Designing a nanobody against a CBS domain-containing protein

This site asked a binder to cover exposed hydrocarbon while accommodating the charged groups beside it. The target was a CBS domain-containing protein from Actinomycetota, and the surface in question mixed helical leucine, isoleucine and methionine side chains with arginines and the bare backbone of a loop.

Target sequence: MPTPRGGVMTIPGRVADIMTTDVVTLRPEDPVDEAARKLIERNVGGAPVVDAQGRLVGLLEDDDLLVQETRLHLPTAISILGGVLEWPPSVHHFEQELRKAVGATVADVMDPDLASCSEDDSVEDVATRLHDEDRRRLPVVRDGGVVGMVARGDILRAMVEARPRHAD

Starting nanobody: QVQLQESGGGLVQAGGSLRLSCAASGSTDSLDVMGWYRQAPGKQRELVAHSNDEGGTDYADSVKGRFTISRDNAKNTVYLQMNSLKPEDTAVYYCNALELIGFIVMEEYWGQGTQVTVSS

Modelled complex:
Amino acid sequence: MPTPRGGVMTIPGRVADIMTTDVVTLRPEDPVDEAARKLIERNVGGAPVVDAQGRLVGLLEDDDLLVQETRLHLPTAISILGGVLEWPPSVHHFEQELRKAVGATVADVMDPDLASCSEDDSVEDVATRLHDEDRRRLPVVRDGGVVGMVARGDILRAMVEARPRHAD
Amino acid sequence: QVQLQESGGGLVQAGGSLRLSCAASGSTDSLDVMGWYRQAPGKQRELVAHSNDEGGTDYADSVKGRFTISRDNAKNTVYLQMNSLKPEDTAVYYCNALELIGFIVMEEYWGQGTQVTVSS
């Protein structure tokens, strides 16, 4: 893959400077269907799962639920529990699949990997982690508690702001 | 190849409202950032608003409180609700999208633009 001529931009700053602080969070006991609706209504691709003390216990992403298909004709396809529920030949088959999905909790489908970063991490180090680990986002934690979220869009906005406006 | 298609522009009286839409096609994933720029006659193109796929938004000072950006990630579509329109909002509005495709390598996409005209 070719890199742009003029090379790699250096993105100054720390995660604290670019992170989202108004973080949508979920609880492991939340019903999957309520969690899916929350991701859609809040227009987020994922959310950290936290315990009663706000400590990170997992991450739920729309790919785990295939939430991007909720706007399709429901009898055609539903994506729940990280899989695609094929369009059934009859309505009662669809109802059976939906009942199975509605009974699940966030804990049942979440990624329990506690990958996270710190407010004090450099933006470039986090950009490297997102790329190398093929991640869309990382929770930002302080003493185990979620204080923010950093995603690819935050890196991109920092890159846009770093463009040579300083050459004025 | 990602393609961006705008709609919803037109002529409106001052104080009125318009809603712009921009649909992205040619990508299986959500675009990391989608948004809007505008260019008035004789002026440079300026950012109006960006929305990322994590609920974050960013607005130009001149439109804060009047414009609202939103996105529908399932449709890969971004919207701009423009209220309390003023003649100085007259411009060609361009859909813009950004994708992080490498370590710190950005790809940028542009729509063809849609004209918004606000009459006094």

All structures and outcomes here came from prediction, and none from experiment. Residues are numbered sequentially along each chain, not by an antibody scheme. Each round made one substitution in the parent, meaning the best design up to that point.

1. The first round changed glutamate 108 to asparagine in the binder's CDR3, where the glutamate formed a salt bridge with target Arg163. Predicted affinity fell steeply, and the variant could not be placed reliably on the target. A shorter, neutral amide probably could not replace the charge pairing.

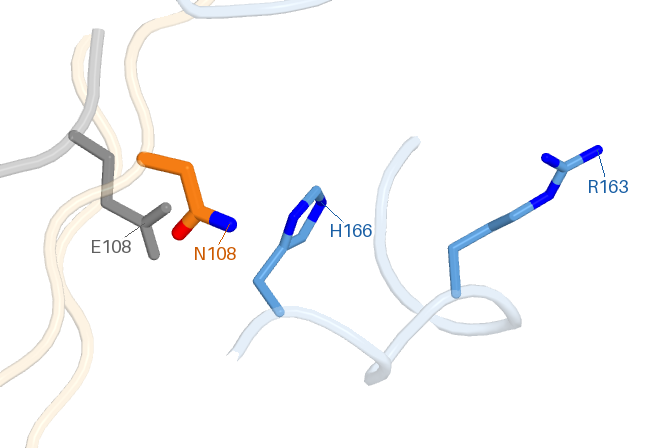
Glutamate 108 to asparagine near target Arg163 and His166, with the old side chain gray, the new one orange and target residues blue. Throughout, dashed lines are the polar contacts of just the one model drawn; some don't hold up in repeat predictions, and the text doesn't count them.

2. Leucine 100 to isoleucine altered a CDR3 residue lying against target Arg152, Ile155 and Leu156. Modelled binding was worse than the parent's, and no trustworthy complex emerged. Since the two residues are isomers, the likely problem was shape, with the branch moved closer to the backbone.

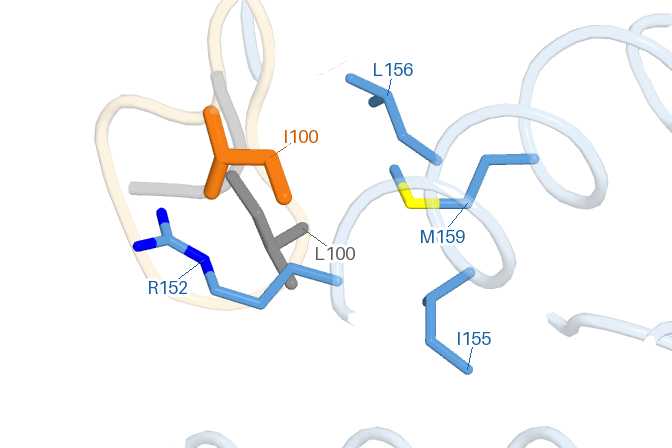
Leucine 100 to isoleucine, with target Arg152, Ile155, Leu156 and Met159.

3. Leucine 98 to isoleucine made the same exchange at a CDR3 position touching target Leu156. Computed engagement waned sharply, leaving the binding orientation uncertain. Branching at the beta carbon may have spoiled the fit against Leu156 or disturbed the base of the loop.

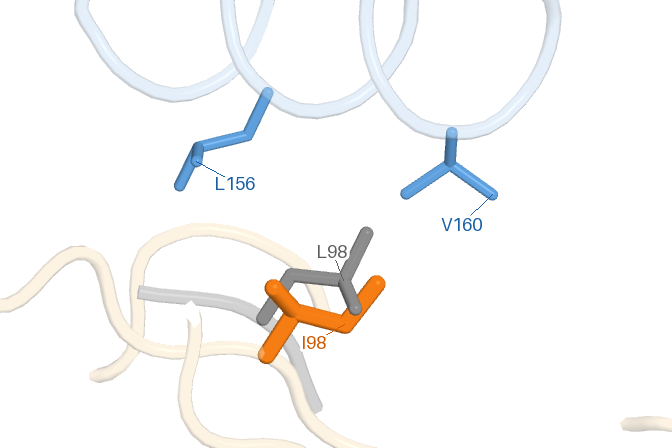
Leucine 98 to isoleucine, with target Leu156 and Val160.

4. Valine 105 to isoleucine enlarged a CDR3 residue that only grazed target Met159. The prediction was parity, and the parent stayed. Isoleucine made the same glancing contact, so its extra carbon apparently found little to bury against.

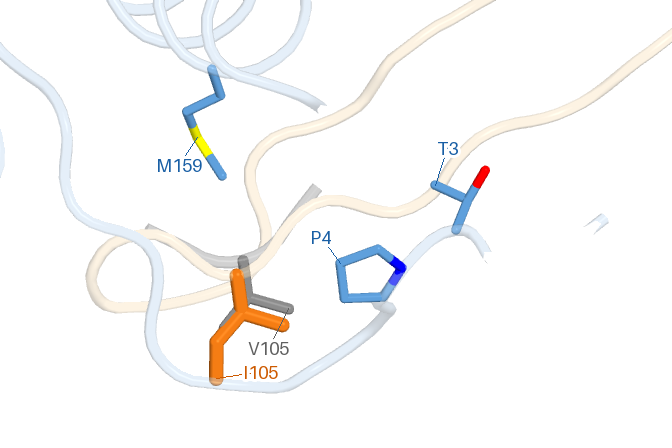
Valine 105 to isoleucine, with target Thr3, Pro4 and Met159.

5. Aspartate 32 to asparagine neutralized a CDR1 residue resting against target Arg152 and Leu156. The variant was predicted to bind more weakly than the parent, and it had no well-defined placement. With size nearly unchanged, the loss suggested that negative charge near Arg152 was useful.

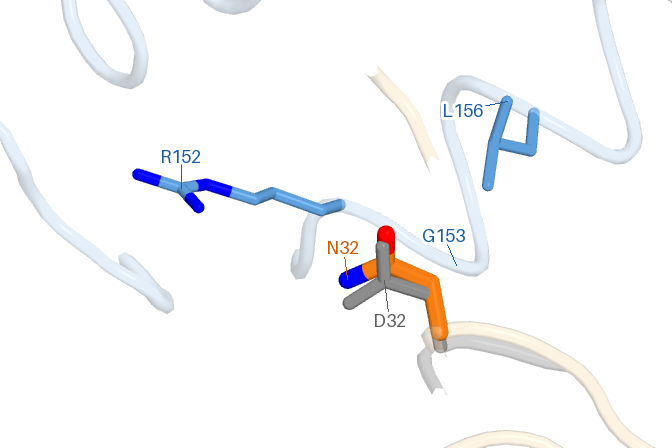
Aspartate 32 to asparagine, with target Arg152, Gly153 and Leu156.

6. Aspartate 58 to tyrosine replaced a CDR2 carboxylate that sat near another, target Glu161. Expected affinity was about preserved, and the parent was retained. The tyrosine found no lasting partner. Elsewhere, binder Gln44 gained packing and a hydrogen bond with target His166, while binder Ile104 lost target Ile11. These shifts may have offset one another.

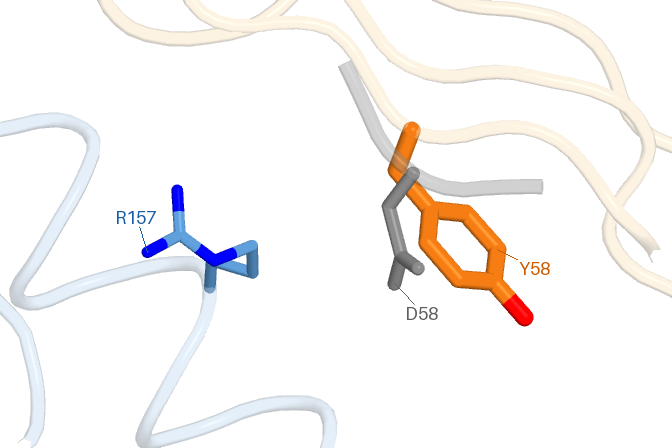
Aspartate 58 to tyrosine, with target Arg157.

7. Aspartate 53 to valine changed a CDR2 residue whose main chain hydrogen-bonded to that of target Gly45. Predicted binding was poorer than the parent's, with no dependable arrangement of the complex. Valine could in principle keep a backbone bond, but it may have strained the turn or suited the nearby target Arg137 less well than an acid.

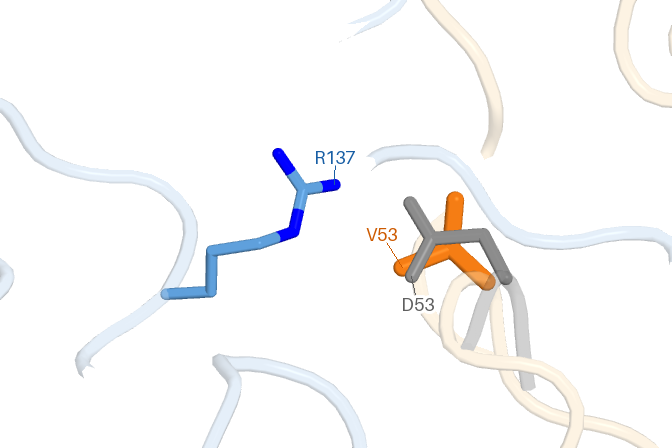
Aspartate 53 to valine near target Arg137, with the variant laid onto the earlier design's pose.

8. Leucine 98 to alanine returned to the CDR3 contact with target Leu156. Modelled engagement dropped heavily, and the binder's position was unresolved. Alanine probably fell short of Leu156. Together with the isoleucine result, this suggested that both reach and shape mattered here.

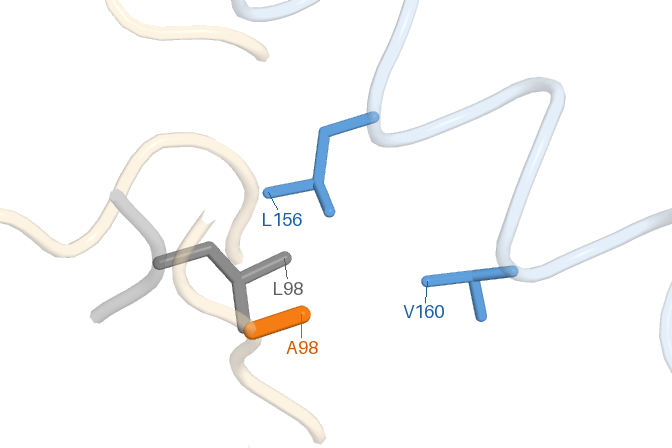
Leucine 98 to alanine, with target Leu156 and Val160.

9. Valine 33 to leucine lengthened a CDR1 side chain seated on target Gly153 and Leu156. It brought a large gain in predicted affinity, and the variant became the parent. Leu33 kept both contacts and reached target Arg157, although binder Ile104 lost target Val8. Glycine leaves a hollow on a helix surface, and leucine plausibly filled this one more completely.

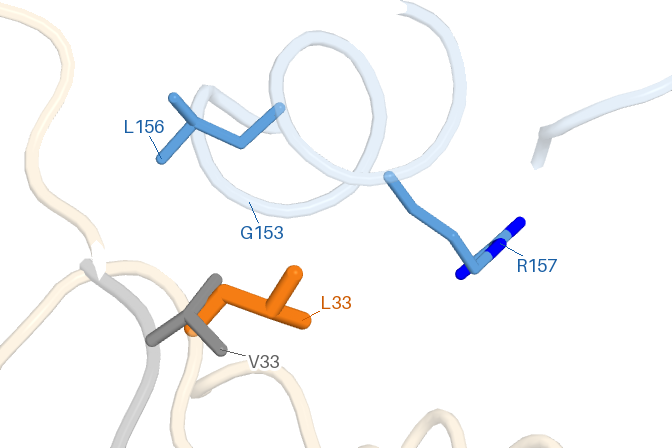
Valine 33 to leucine, with target Gly153, Leu156 and Arg157.

10. Leucine 98 to tyrosine put an aromatic ring at the contact with target Leu156. Variant and parent were predicted to bind about equally, so leucine stayed. Tyrosine retained Leu156, added target Val160 and hydrogen-bonded to target Arg163. Like leucine, it has reach without a beta branch, which may explain the tolerance, but the contacts did not explain the lack of a gain.

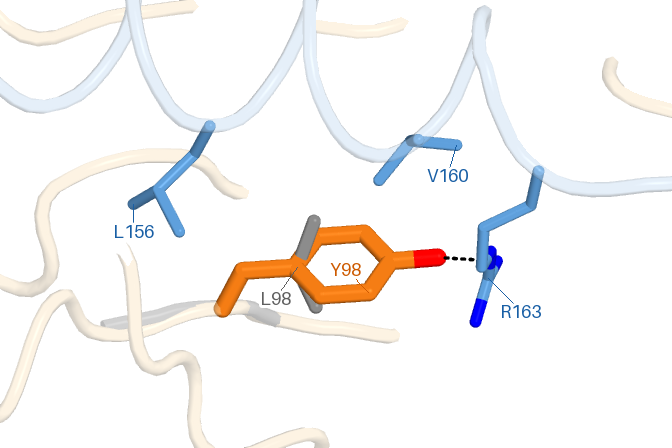
Leucine 98 to tyrosine, with target Leu156, Val160 and Arg163.

11. Glycine 102 to tyrosine added bulk where CDR3 just brushed target His131. Computed affinity fell a long way. The ring did settle against His131, so that contact alone gave no explanation. The loop may have needed a backbone conformation that glycine adopts more easily.

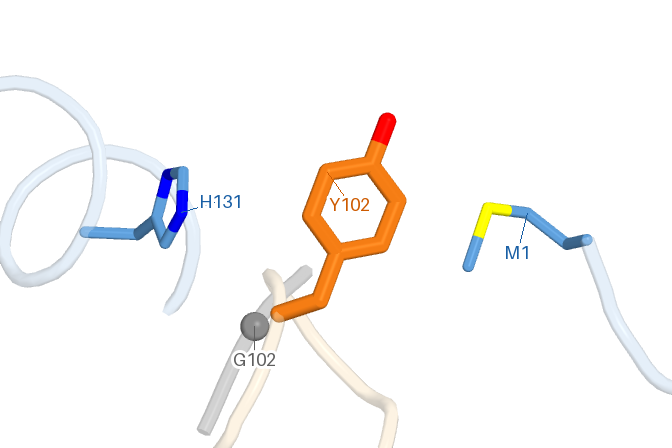
Glycine 102 to tyrosine, with target Met1 and His131.

12. Glutamate 54 to aspartate shortened a CDR2 acid that formed a salt bridge with target Arg137 and lay against it, Met149 and Ala151. Predicted binding was better than the parent's, and the substitution was carried forward. Asp54 gave up Met149 and Ala151, kept Arg137 and hydrogen-bonded to the backbone of target Gly45 and Gly46. The shorter chain seemingly let one carboxylate serve both arginine and backbone.

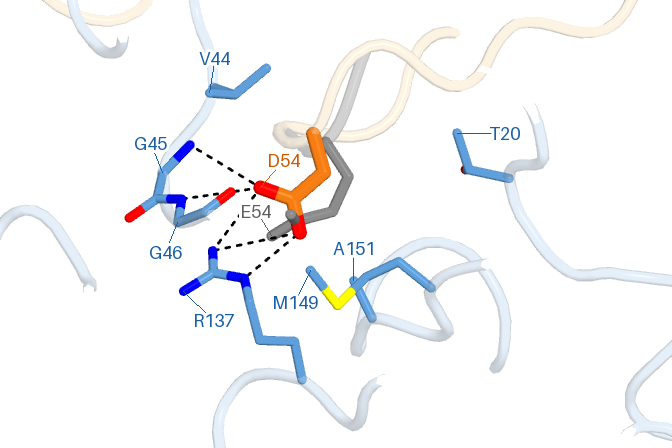
Glutamate 54 to aspartate, with target Gly45, Gly46, Arg137, Met149 and Ala151.

13. Asparagine 52 to threonine changed a CDR2 residue that hydrogen-bonded to target Thr20 and Asp154 and touched Gly153. Expected engagement weakened greatly. The binder adopted a different pose, with Thr52 against target Leu156 and neither hydrogen bond retained. The amide had probably helped fix the orientation by bridging two parts of the target.

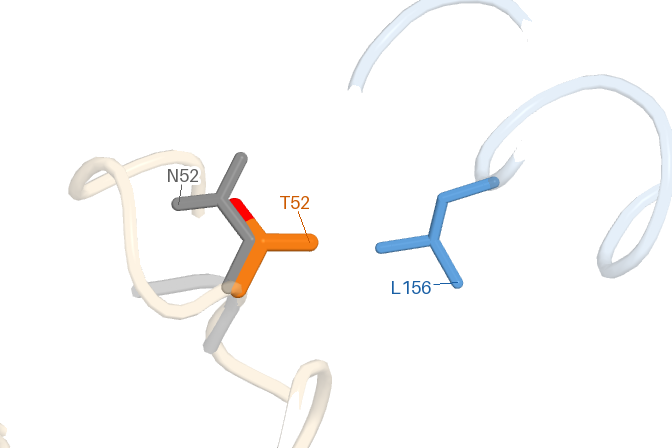
Asparagine 52 to threonine near target Leu156, with the old binder laid onto the new pose.

14. Glycine 56 to arginine introduced a long cation where CDR2 skimmed target Thr20. Predicted affinity came out about level, and the parent stood. Arg56 hydrogen-bonded to the backbone of target Ile18 and Met19 and lay against Thr20 and Arg157. Binder Asp58 also paired with Arg157 and was no longer near target Glu161. Repulsion between the two arginines may have cancelled these benefits.

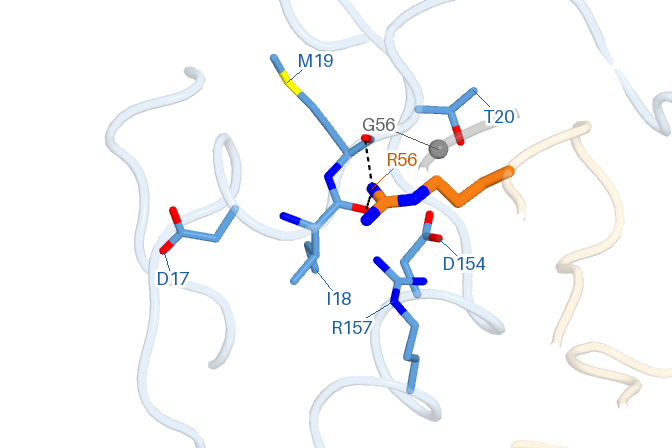
Glycine 56 to arginine, with target Ile18, Met19, Thr20 and Arg157.

15. Isoleucine 104 to leucine reshaped a CDR3 residue nestled among target Met9, Ile11 and Met159. The variant was modelled to bind more tightly and became the parent. Leu104 kept the same partners, while binder Asn73 gained contact with target Asn43 and binder Asn52 lost target Gly153. Leucine may have fitted the patch more comfortably, though the contacts did not settle the cause.

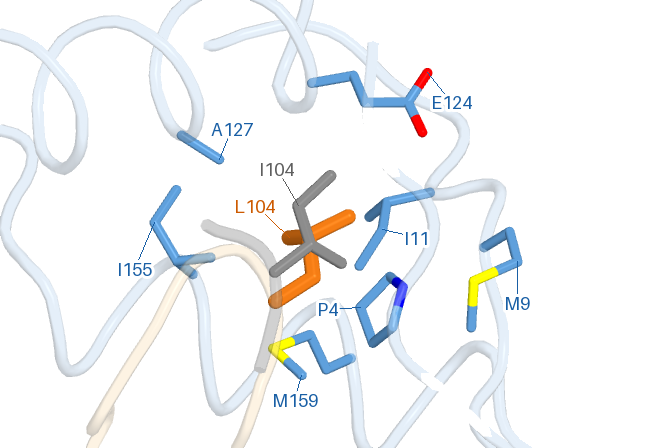
Isoleucine 104 to leucine, with target residues including Met9, Ile11 and Met159.

16. Phenylalanine 103 to alanine removed the ring from a CDR3 residue that covered target Ala127, Thr128 and His131 and hydrogen-bonded to His131 through its backbone. Predicted affinity declined, and phenylalanine stayed. Ala103 touched only Thr128. Binder Leu104 picked up target Glu124 and Ala127, but binder Asp53 lost a salt bridge to target Arg136, and binder Asn73 lost target Asn43. The ring probably helped seat the wider interface.

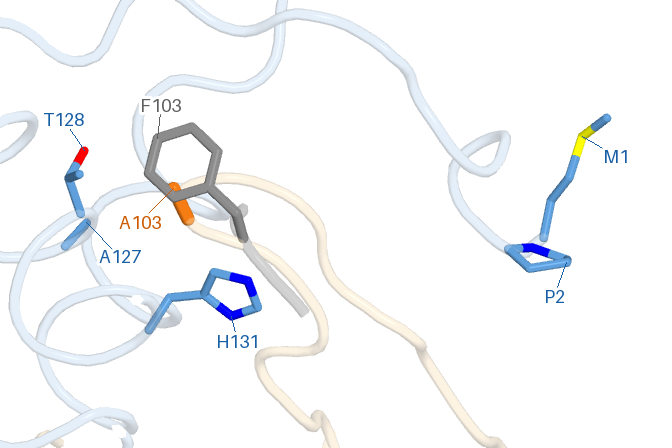
Phenylalanine 103 to alanine, with target Ala127, Thr128 and His131.

The best design combined valine 33 to leucine, glutamate 54 to aspartate and isoleucine 104 to leucine. It was predicted to bind far better than the starting nanobody, with a confidently modelled interface.

Final sequence: QVQLQESGGGLVQAGGSLRLSCAASGSTDSLDLMGWYRQAPGKQRELVAHSNDDGGTDYADSVKGRFTISRDNAKNTVYLQMNSLKPEDTAVYYCNALELIGFLVMEEYWGQGTQVTVSS

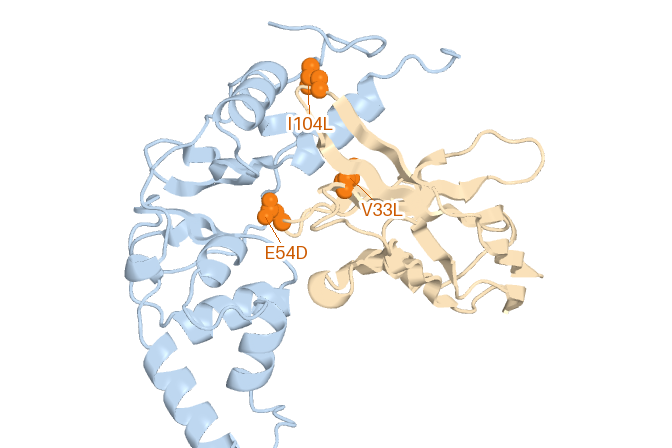
The whole final complex, with the target pale blue, the binder pale orange and the side chains that differ from the start as orange spheres.

The predictions favored a well-fitted hydrophobic cover for the target helix around Leu156, supplied by binder Leu33, Leu98, Leu100 and Met106, the last of which was never varied. Beside it, they favored leucine at binder position 104 against target Met9, Ile11 and Met159, and phenylalanine at 103 against the helix bearing His131.

Around that core, they favored acids facing the target's arginines: binder Asp32 by Arg152, Asp53 by Arg136 and Arg137, the short Asp54 by Arg137, and Glu108 by Arg163. They also preferred asparagine at binder position 52, bridging target Thr20 and Asp154.

The substitutions tried at binder positions 56, 58 and 105, and tyrosine at 98, were tolerated without predicted benefit. The things to avoid, on these predictions, were neutralizing the acids at 32, 53 or 108, trimming 98 or 103 to alanine, placing a bulky ring at 102, and using beta-branched side chains at 33, 52, 53, 98, 100 or 104.